User: A phenylalanine on one of the target's strands meets the first binding loop of this nanobody. The target is a putative quinol monooxygenase from Legionella.

Target: MSYFVCIAQIKINSGKEKRLLKELSALIKPTTAEPGCVSYELFQNVNQPQSFTMIEFFHSKEDFDFHQSQDYLLHYRETSKNLIESSQLIFCLTID

Starting nanobody: QVQLVESGGGLVQAGGSLRLSCAASGYIFSIGAIGWFRQAPGKEREGVAAMKYFGGSTLYADSVKGRFTISRDKGKNTVYLQMDSLKPEDTATYYCAAKVYNGFGDPEDQWGQGTQVTVSS

Predicted structure:
Amino acid sequence: MSYFVCIAQIKINSGKEKRLLKELSALIKPTTAEPGCVSYELFQNVNQPQSFTMIEFFHSKEDFDFHQSQDYLLHYRETSKNLIESSQLIFCLTID
Amino acid sequence: QVQLVESGGGLVQAGGSLRLSCAASGYIFSIGAIGWFRQAPGKEREGVAAMKYFGGSTLYADSVKGRFTISRDKGKNTVYLQMDSLKPEDTATYYCAAKVYNGFGDPEDQWGQGTQVTVSS
């Protein structure tokens, strides 16, 4: 059984760390309540406080797409404009 | 990183059929929604049909419901627009477009180059 994994690497604009951390943290509870979410965890680089990683496990790509359409994620996109300097998504399947 | 290439356009008489193809390549797991838009001369680009690339739910513009069908061939990473009962008003350049998750912000639009469909009476 394979999970669909998204590793989001996020670098935020200087001086926006507290604001973006609040916005990212607000995604955790509603995402973990999704039927298709296995786990959803946020990490901050201890040596680079502008660098965050979200590691996301879903049962399927369809469940990831469902997550992408949720109102709280759409809200996050509106409120986080201009807070993110750059970001990258890496998609993986788990290997049994 | 996603590329979209349309094909299958051409000239057809009213009442006829065409099938458009949109071949997707590159980092296809970043594709969320994919679909077809069209633009006739002097008009704004309009949505025609769309589907979730993985999962297959679909939606259609009212003007094409019952005549056009969007589908995907998983083996070829190709999305099709089957166009039946074509009318002169369907004449347009047809574009394949996708919403692509390249980062943690808004999804980005990726467009193909377009293919011409001309329906003669």

How do they meet?

Advisor: Numbering each chain sequentially, that residue is Phe91, contacted by the binder's Tyr27, Phe29 and Ser30 in CDR1. CDR3 reaches the target's Phe64, Arg77 and Ser87, among others. All structures and binding outcomes here come from computation, not measurement.

User: Does D106G in CDR3 strengthen or weaken the complex?

Advisor: Neither, by prediction, so the start remains the template. Asp106's salt bridge to the target's Lys81 disappears, as does Gly105's hydrogen bond to its Arg77. The binder's Phe104 gains contact with the target's Leu89, perhaps compensating.

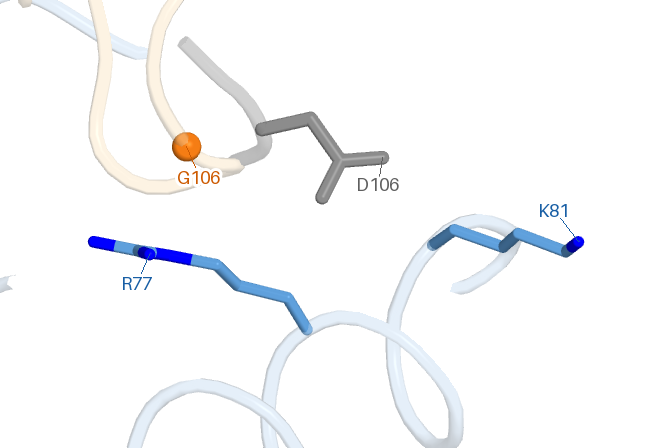
D106G beside Arg77 and Lys81, with the old side chain gray, the new orange and target residues blue. In every panel, a dashed line is a polar contact in that particular model; the text goes by what most predictions agree on, which may be fewer bonds.

User: Would you expect G55S in CDR2 to destabilise the complex?

Advisor: No, predicted stability stays about level, and the edit is set aside. Glycine and serine alike only graze the target's Glu62.

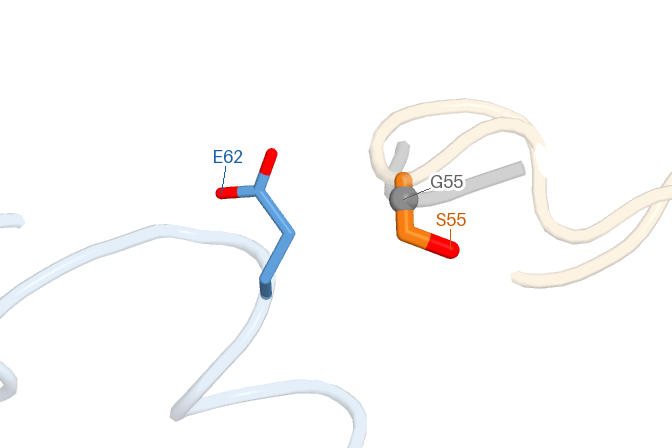
G55S beside the target's Glu62.

User: Is binding preserved, improved or reduced following G32N, A33E, Y53F and D106G?

Advisor: Improved, in the model, making this the template. Asn32 in CDR1 only brushes the target's Lys61 and Asp65, while residues 33 and 53 make no lasting contact. Gly105 again loses its bond. However, Phe29's backbone now bonds to the target's Lys61, and Tyr101 in CDR3 gains a hydrogen bond to Asp65 and contact with Phe91. The benefit may be indirect, and this design cannot credit any single edit.

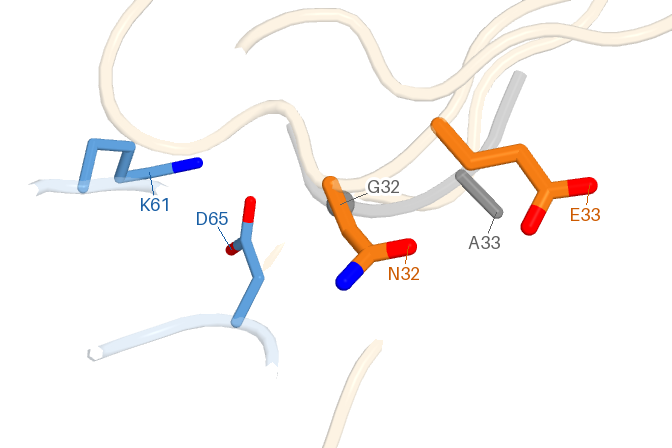
G32N and A33E with the target's Lys61 and Asp65.

User: Say whether Y27F raises binding.

Advisor: It doesn't; predicted binding falls, so Tyr27 stays. The tyrosine packs against the target's Phe91 and hydrogen-bonds to its backbone. Phenylalanine keeps neither contact, and Ser30 also leaves Phe91, suggesting the hydroxyl helps seat CDR1.

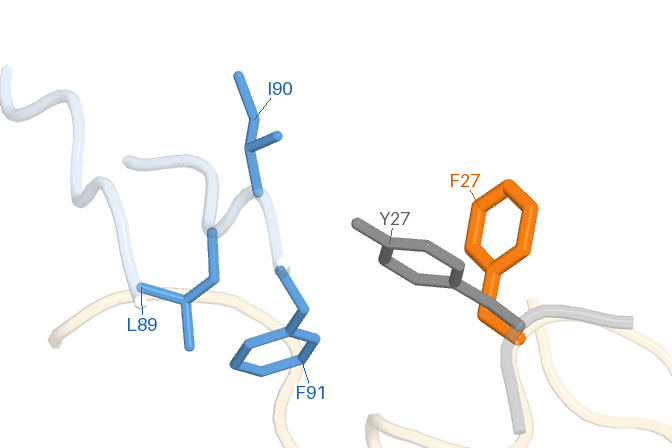
Y27F near the target's Leu89, Ile90 and Phe91.

User: If we introduce P107L in CDR3, should the binder improve?

Advisor: Yes, improvement is expected, and this becomes the template. Proline skims the target's Arg77, while leucine has no persistent contact. Removing proline's ring may let the loop resettle: the backbones of Gly103 and Gly105 bond to the target's Ser87 and Arg77, respectively. Phe104 trades the target's Ala8, Ile10 and Leu24 for Ile84.

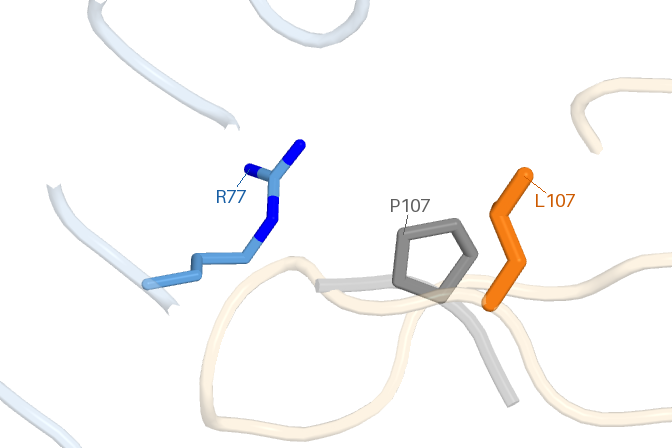
P107L near the target's Arg77.

User: Do F29Y, S30L, Y101F and G106S strengthen or weaken the complex?

Advisor: They weaken it greatly in the prediction, leaving no reliable pose, so the template stands. There, Phe29 lies against the target's Phe4, Phe91 and Leu93, and Tyr101 against Phe64, Asp65, Gln68 and Phe91. Phe101 lacks the hydroxyl for bonding to Asp65, but any of these edits could contribute.

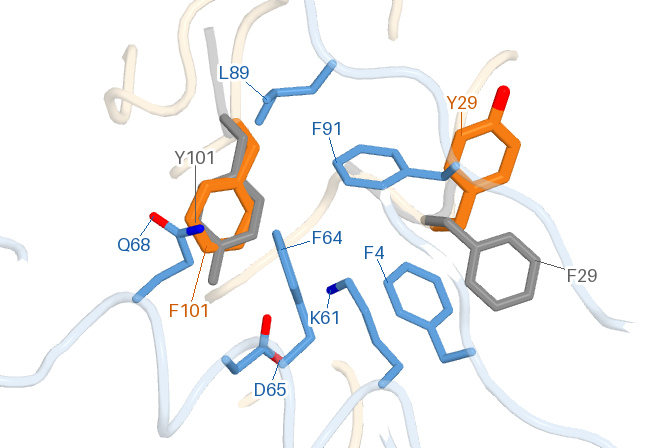
F29Y and Y101F laid onto the template's pose, near the target's Phe4, Asp65 and Phe91.

User: Would you expect G105Y to destabilise the complex?

Advisor: Yes, it is likely destabilised, so we keep glycine. Tyrosine rests against the target's Lys81, and Phe104 adds contact with Ser86, but the backbone bond to Arg77 disappears. Added bulk seems a poor exchange here.

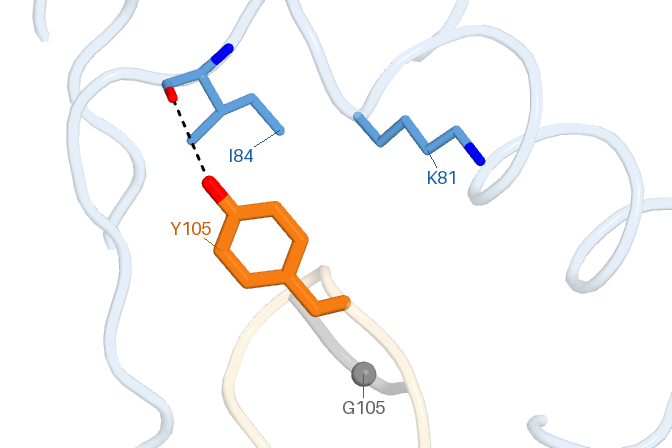
G105Y near the target's Lys81 and Ile84, with the old binder laid onto the new pose.

User: Is binding preserved, improved or reduced following I31S, Y101T, G105I and G106N?

Advisor: Predicted binding is sharply reduced, with no convincing placement, and the template stays. Threonine removes the ring at 101, while isoleucine may hinder the backbone shape that lets Gly105 reach the target's Arg77. Their individual costs are unknown.

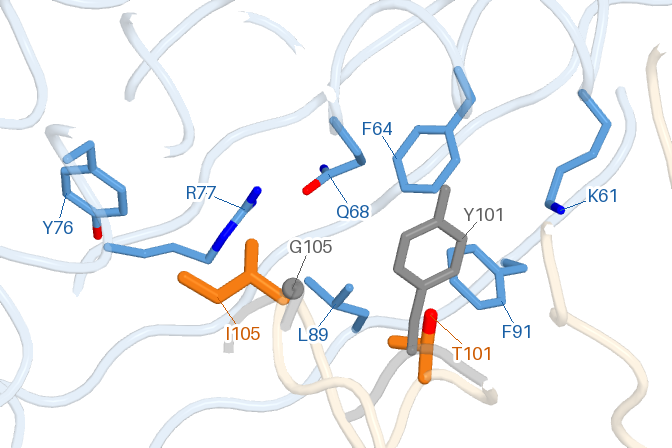
Y101T and G105I laid onto the template's pose, near the target's Phe64, Gln68 and Arg77.

User: Say whether S30A, I31M, Y101G and G103I raise binding.

Advisor: They don't; computed binding drops steeply, the pose is uncertain, and none is kept. All four positions touch the target in the template. Glycine removes Tyr101's whole side chain, and isoleucine could crowd the approach to the target's Ser87.

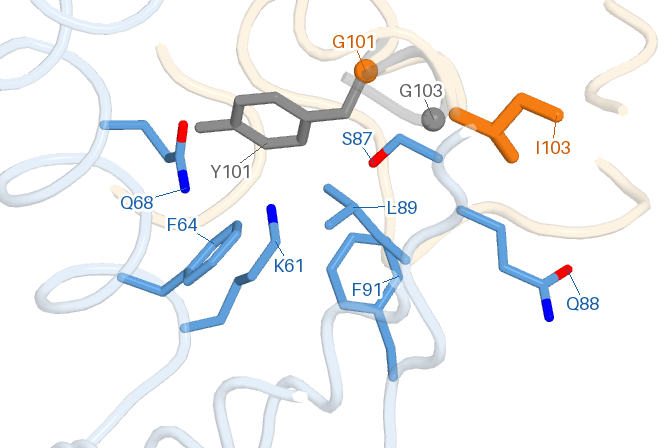
Y101G and G103I laid onto the template's pose, near the target's Phe64, Ser87 and Phe91.

User: If we introduce F29Y, F54S, G55D and Y101F, should the binder improve?

Advisor: No, expect a large decline with no dependable pose, so the template holds. F29Y and Y101F recur, making them suspects. But serine also removes the ring that leans on the target's Lys61, and Asp55 puts negative charge near its Glu62.

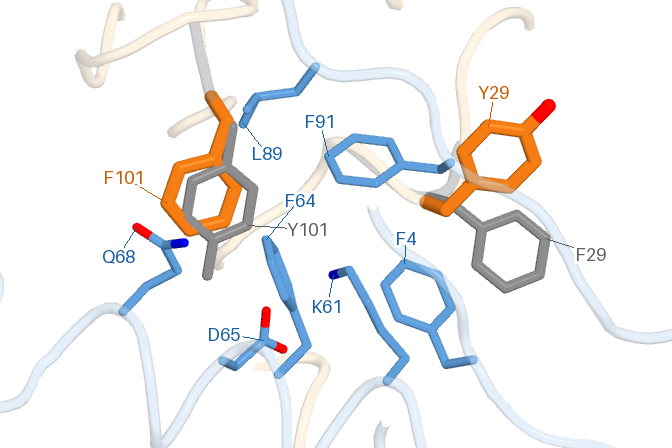
F29Y and Y101F laid onto the template's pose, near the target's Lys61, Asp65 and Phe91.

User: Does F104R strengthen or weaken the complex?

Advisor: It weakens the modelled complex markedly, so Phe104 stays. The ring packs against the target's Ile84 and Ser87, which arginine scarcely reaches. A positive charge probably suits this spot poorly, with the target's Arg77 and Lys81 nearby.

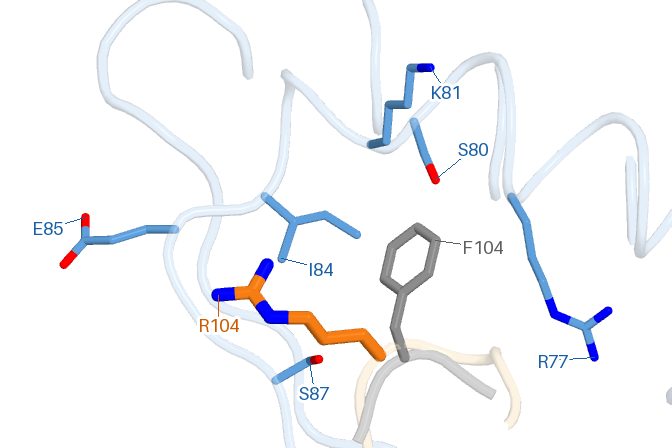
F104R among the target's Arg77, Lys81, Ile84 and Ser87.

User: Would you expect F29D to destabilise the complex?

Advisor: Yes, severely by prediction, so Phe29 stays. Aspartate still touches the target's Phe91 but loses Phe4, Leu93 and the bond to Lys61. The binder's Ser30 and Ile31 lose their contacts too. A short, charged side chain apparently cannot cover this hydrophobic patch.

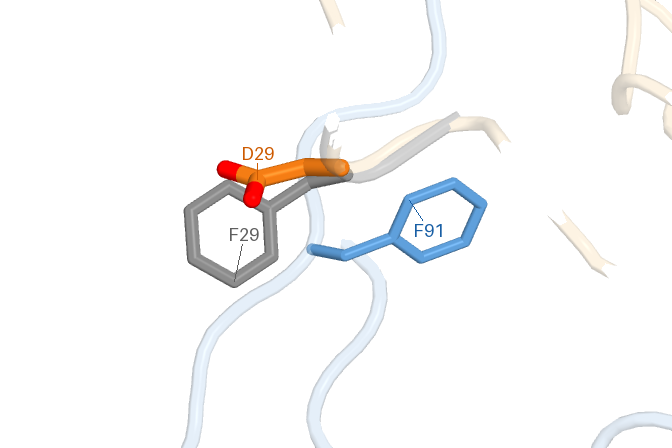
F29D beside the target's Phe91, with the old binder laid onto the new pose.

User: Is binding preserved, improved or reduced following F29Y, I31Y, G55S and G103K?

Advisor: Much reduced, in the model, so the template is unchanged. Tyr29 keeps its packing, Tyr31 and Lys103 keep their backbone bonds, and Ser55 gains a hydrogen bond to the target's Glu62. Residue 29 loses its bond to the target's Lys61 and Ser30 leaves Phe91, but that hardly explains so large a fall.

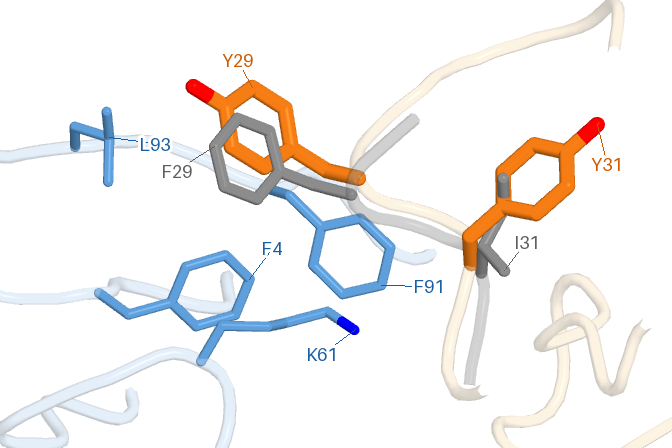
F29Y and I31Y with the target's Phe4, Lys61, Phe91 and Leu93.

User: Say whether G105D raises binding.

Advisor: It doesn't; predicted binding is far lower, and glycine stays. Aspartate keeps the bond to the target's Arg77 and adds contacts with Tyr76 and Ser80. Yet Gly103 loses its bond, Ser30 leaves Phe91, and Phe104 returns from Ile84 to Ala8, Ile10 and Leu24. As with tyrosine, a side chain here seems to disturb the loop.

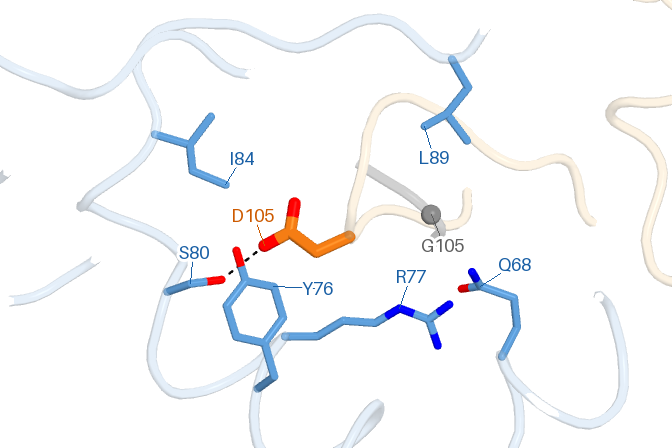
G105D among the target's Tyr76, Arg77, Ser80 and Ile84.

User: If we introduce the reversion N32G, should the binder improve?

Advisor: No, expect a decline, so Asn32 stays. Both residues only brush the target's Lys61 and Asp65, but with glycine, Gly103 loses its bond and Phe104 makes that same shift away from Ile84. Asn32 may support CDR3 indirectly.

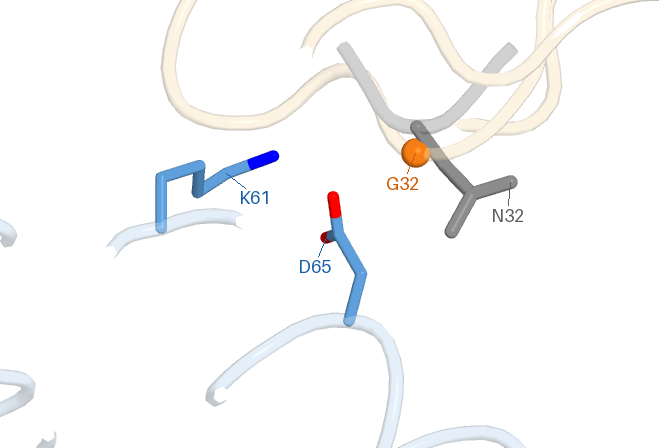
N32G near the target's Lys61 and Asp65.

User: Do F29R, Y101M, G103Q and F104Y strengthen or weaken the complex?

Advisor: They weaken it heavily by prediction, with no trustworthy pose, and all are dropped. Arginine brings charge to the patch around the target's Phe91, and methionine lacks Tyr101's ring and hydroxyl. The causes cannot be separated.

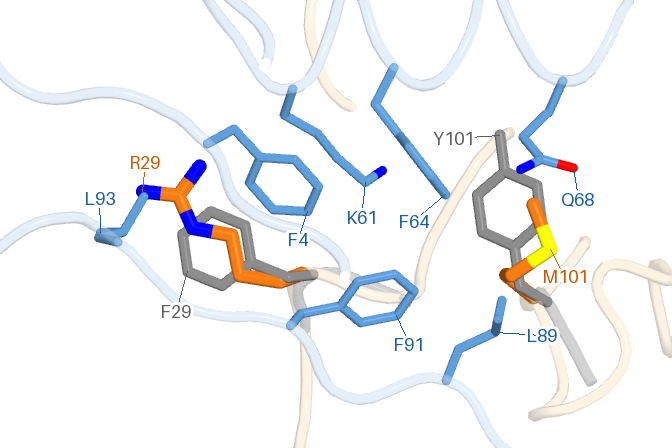
Y101M and F29R laid onto the template's pose, near the target's Phe4, Phe64 and Phe91.

User: Would you expect N32Y, G55Y, F104Y and G106Y to destabilise the complex?

Advisor: Yes, it is likely destabilised, so the template stands. The tyrosines add contacts with the target's Glu62, Asp65, Arg77 and Ser86, while Phe29 loses its bond to Lys61. The contacts alone do not account for the decline.

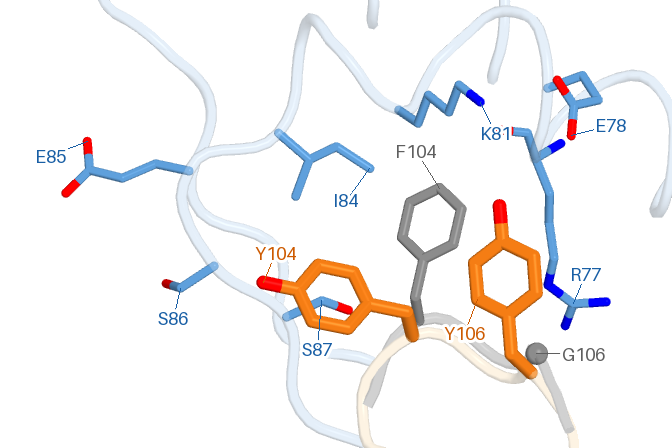
F104Y and G106Y near the target's Arg77, Ile84, Ser86 and Ser87.

User: Which design comes out best?

Advisor: The one carrying G32N, A33E, Y53F, D106G and P107L. Its predicted binding is far better than the start's, with moderate confidence in the interface.

Final nanobody: QVQLVESGGGLVQAGGSLRLSCAASGYIFSINEIGWFRQAPGKEREGVAAMKFFGGSTLYADSVKGRFTISRDKGKNTVYLQMDSLKPEDTATYYCAAKVYNGFGGLEDQWGQGTQVTVSS

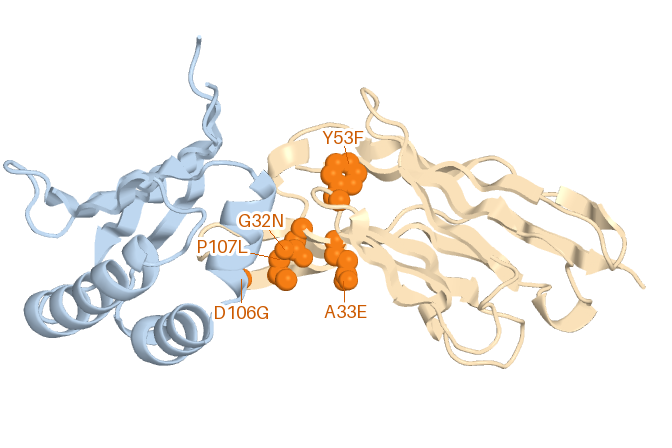
The final complex, with the target pale blue, the binder pale orange and changed side chains as orange spheres.

User: What does this target want from a binder?

Advisor: The predictions favor phenylalanine at binder position 29, covering the target's Phe4, Phe91 and Leu93, and at 104, against Ile84 and Ser87. Tyr101 appears to supply both a ring and a hydrogen bond to the target's Asp65. Every design replacing it lacks a reliable pose, though it is never changed alone.

Backbone bonds from binder positions 29 and 31 to the target's Lys61, 103 to Ser87 and 105 to Arg77 complete the core. Asn32 and Leu107 seem to help indirectly, and Tyr27 is favored over phenylalanine despite lacking a steady contact in the final model. The predictions argue against aspartate at 29, arginine at 104, replacing Gly105, and adding bulk merely to gain contacts.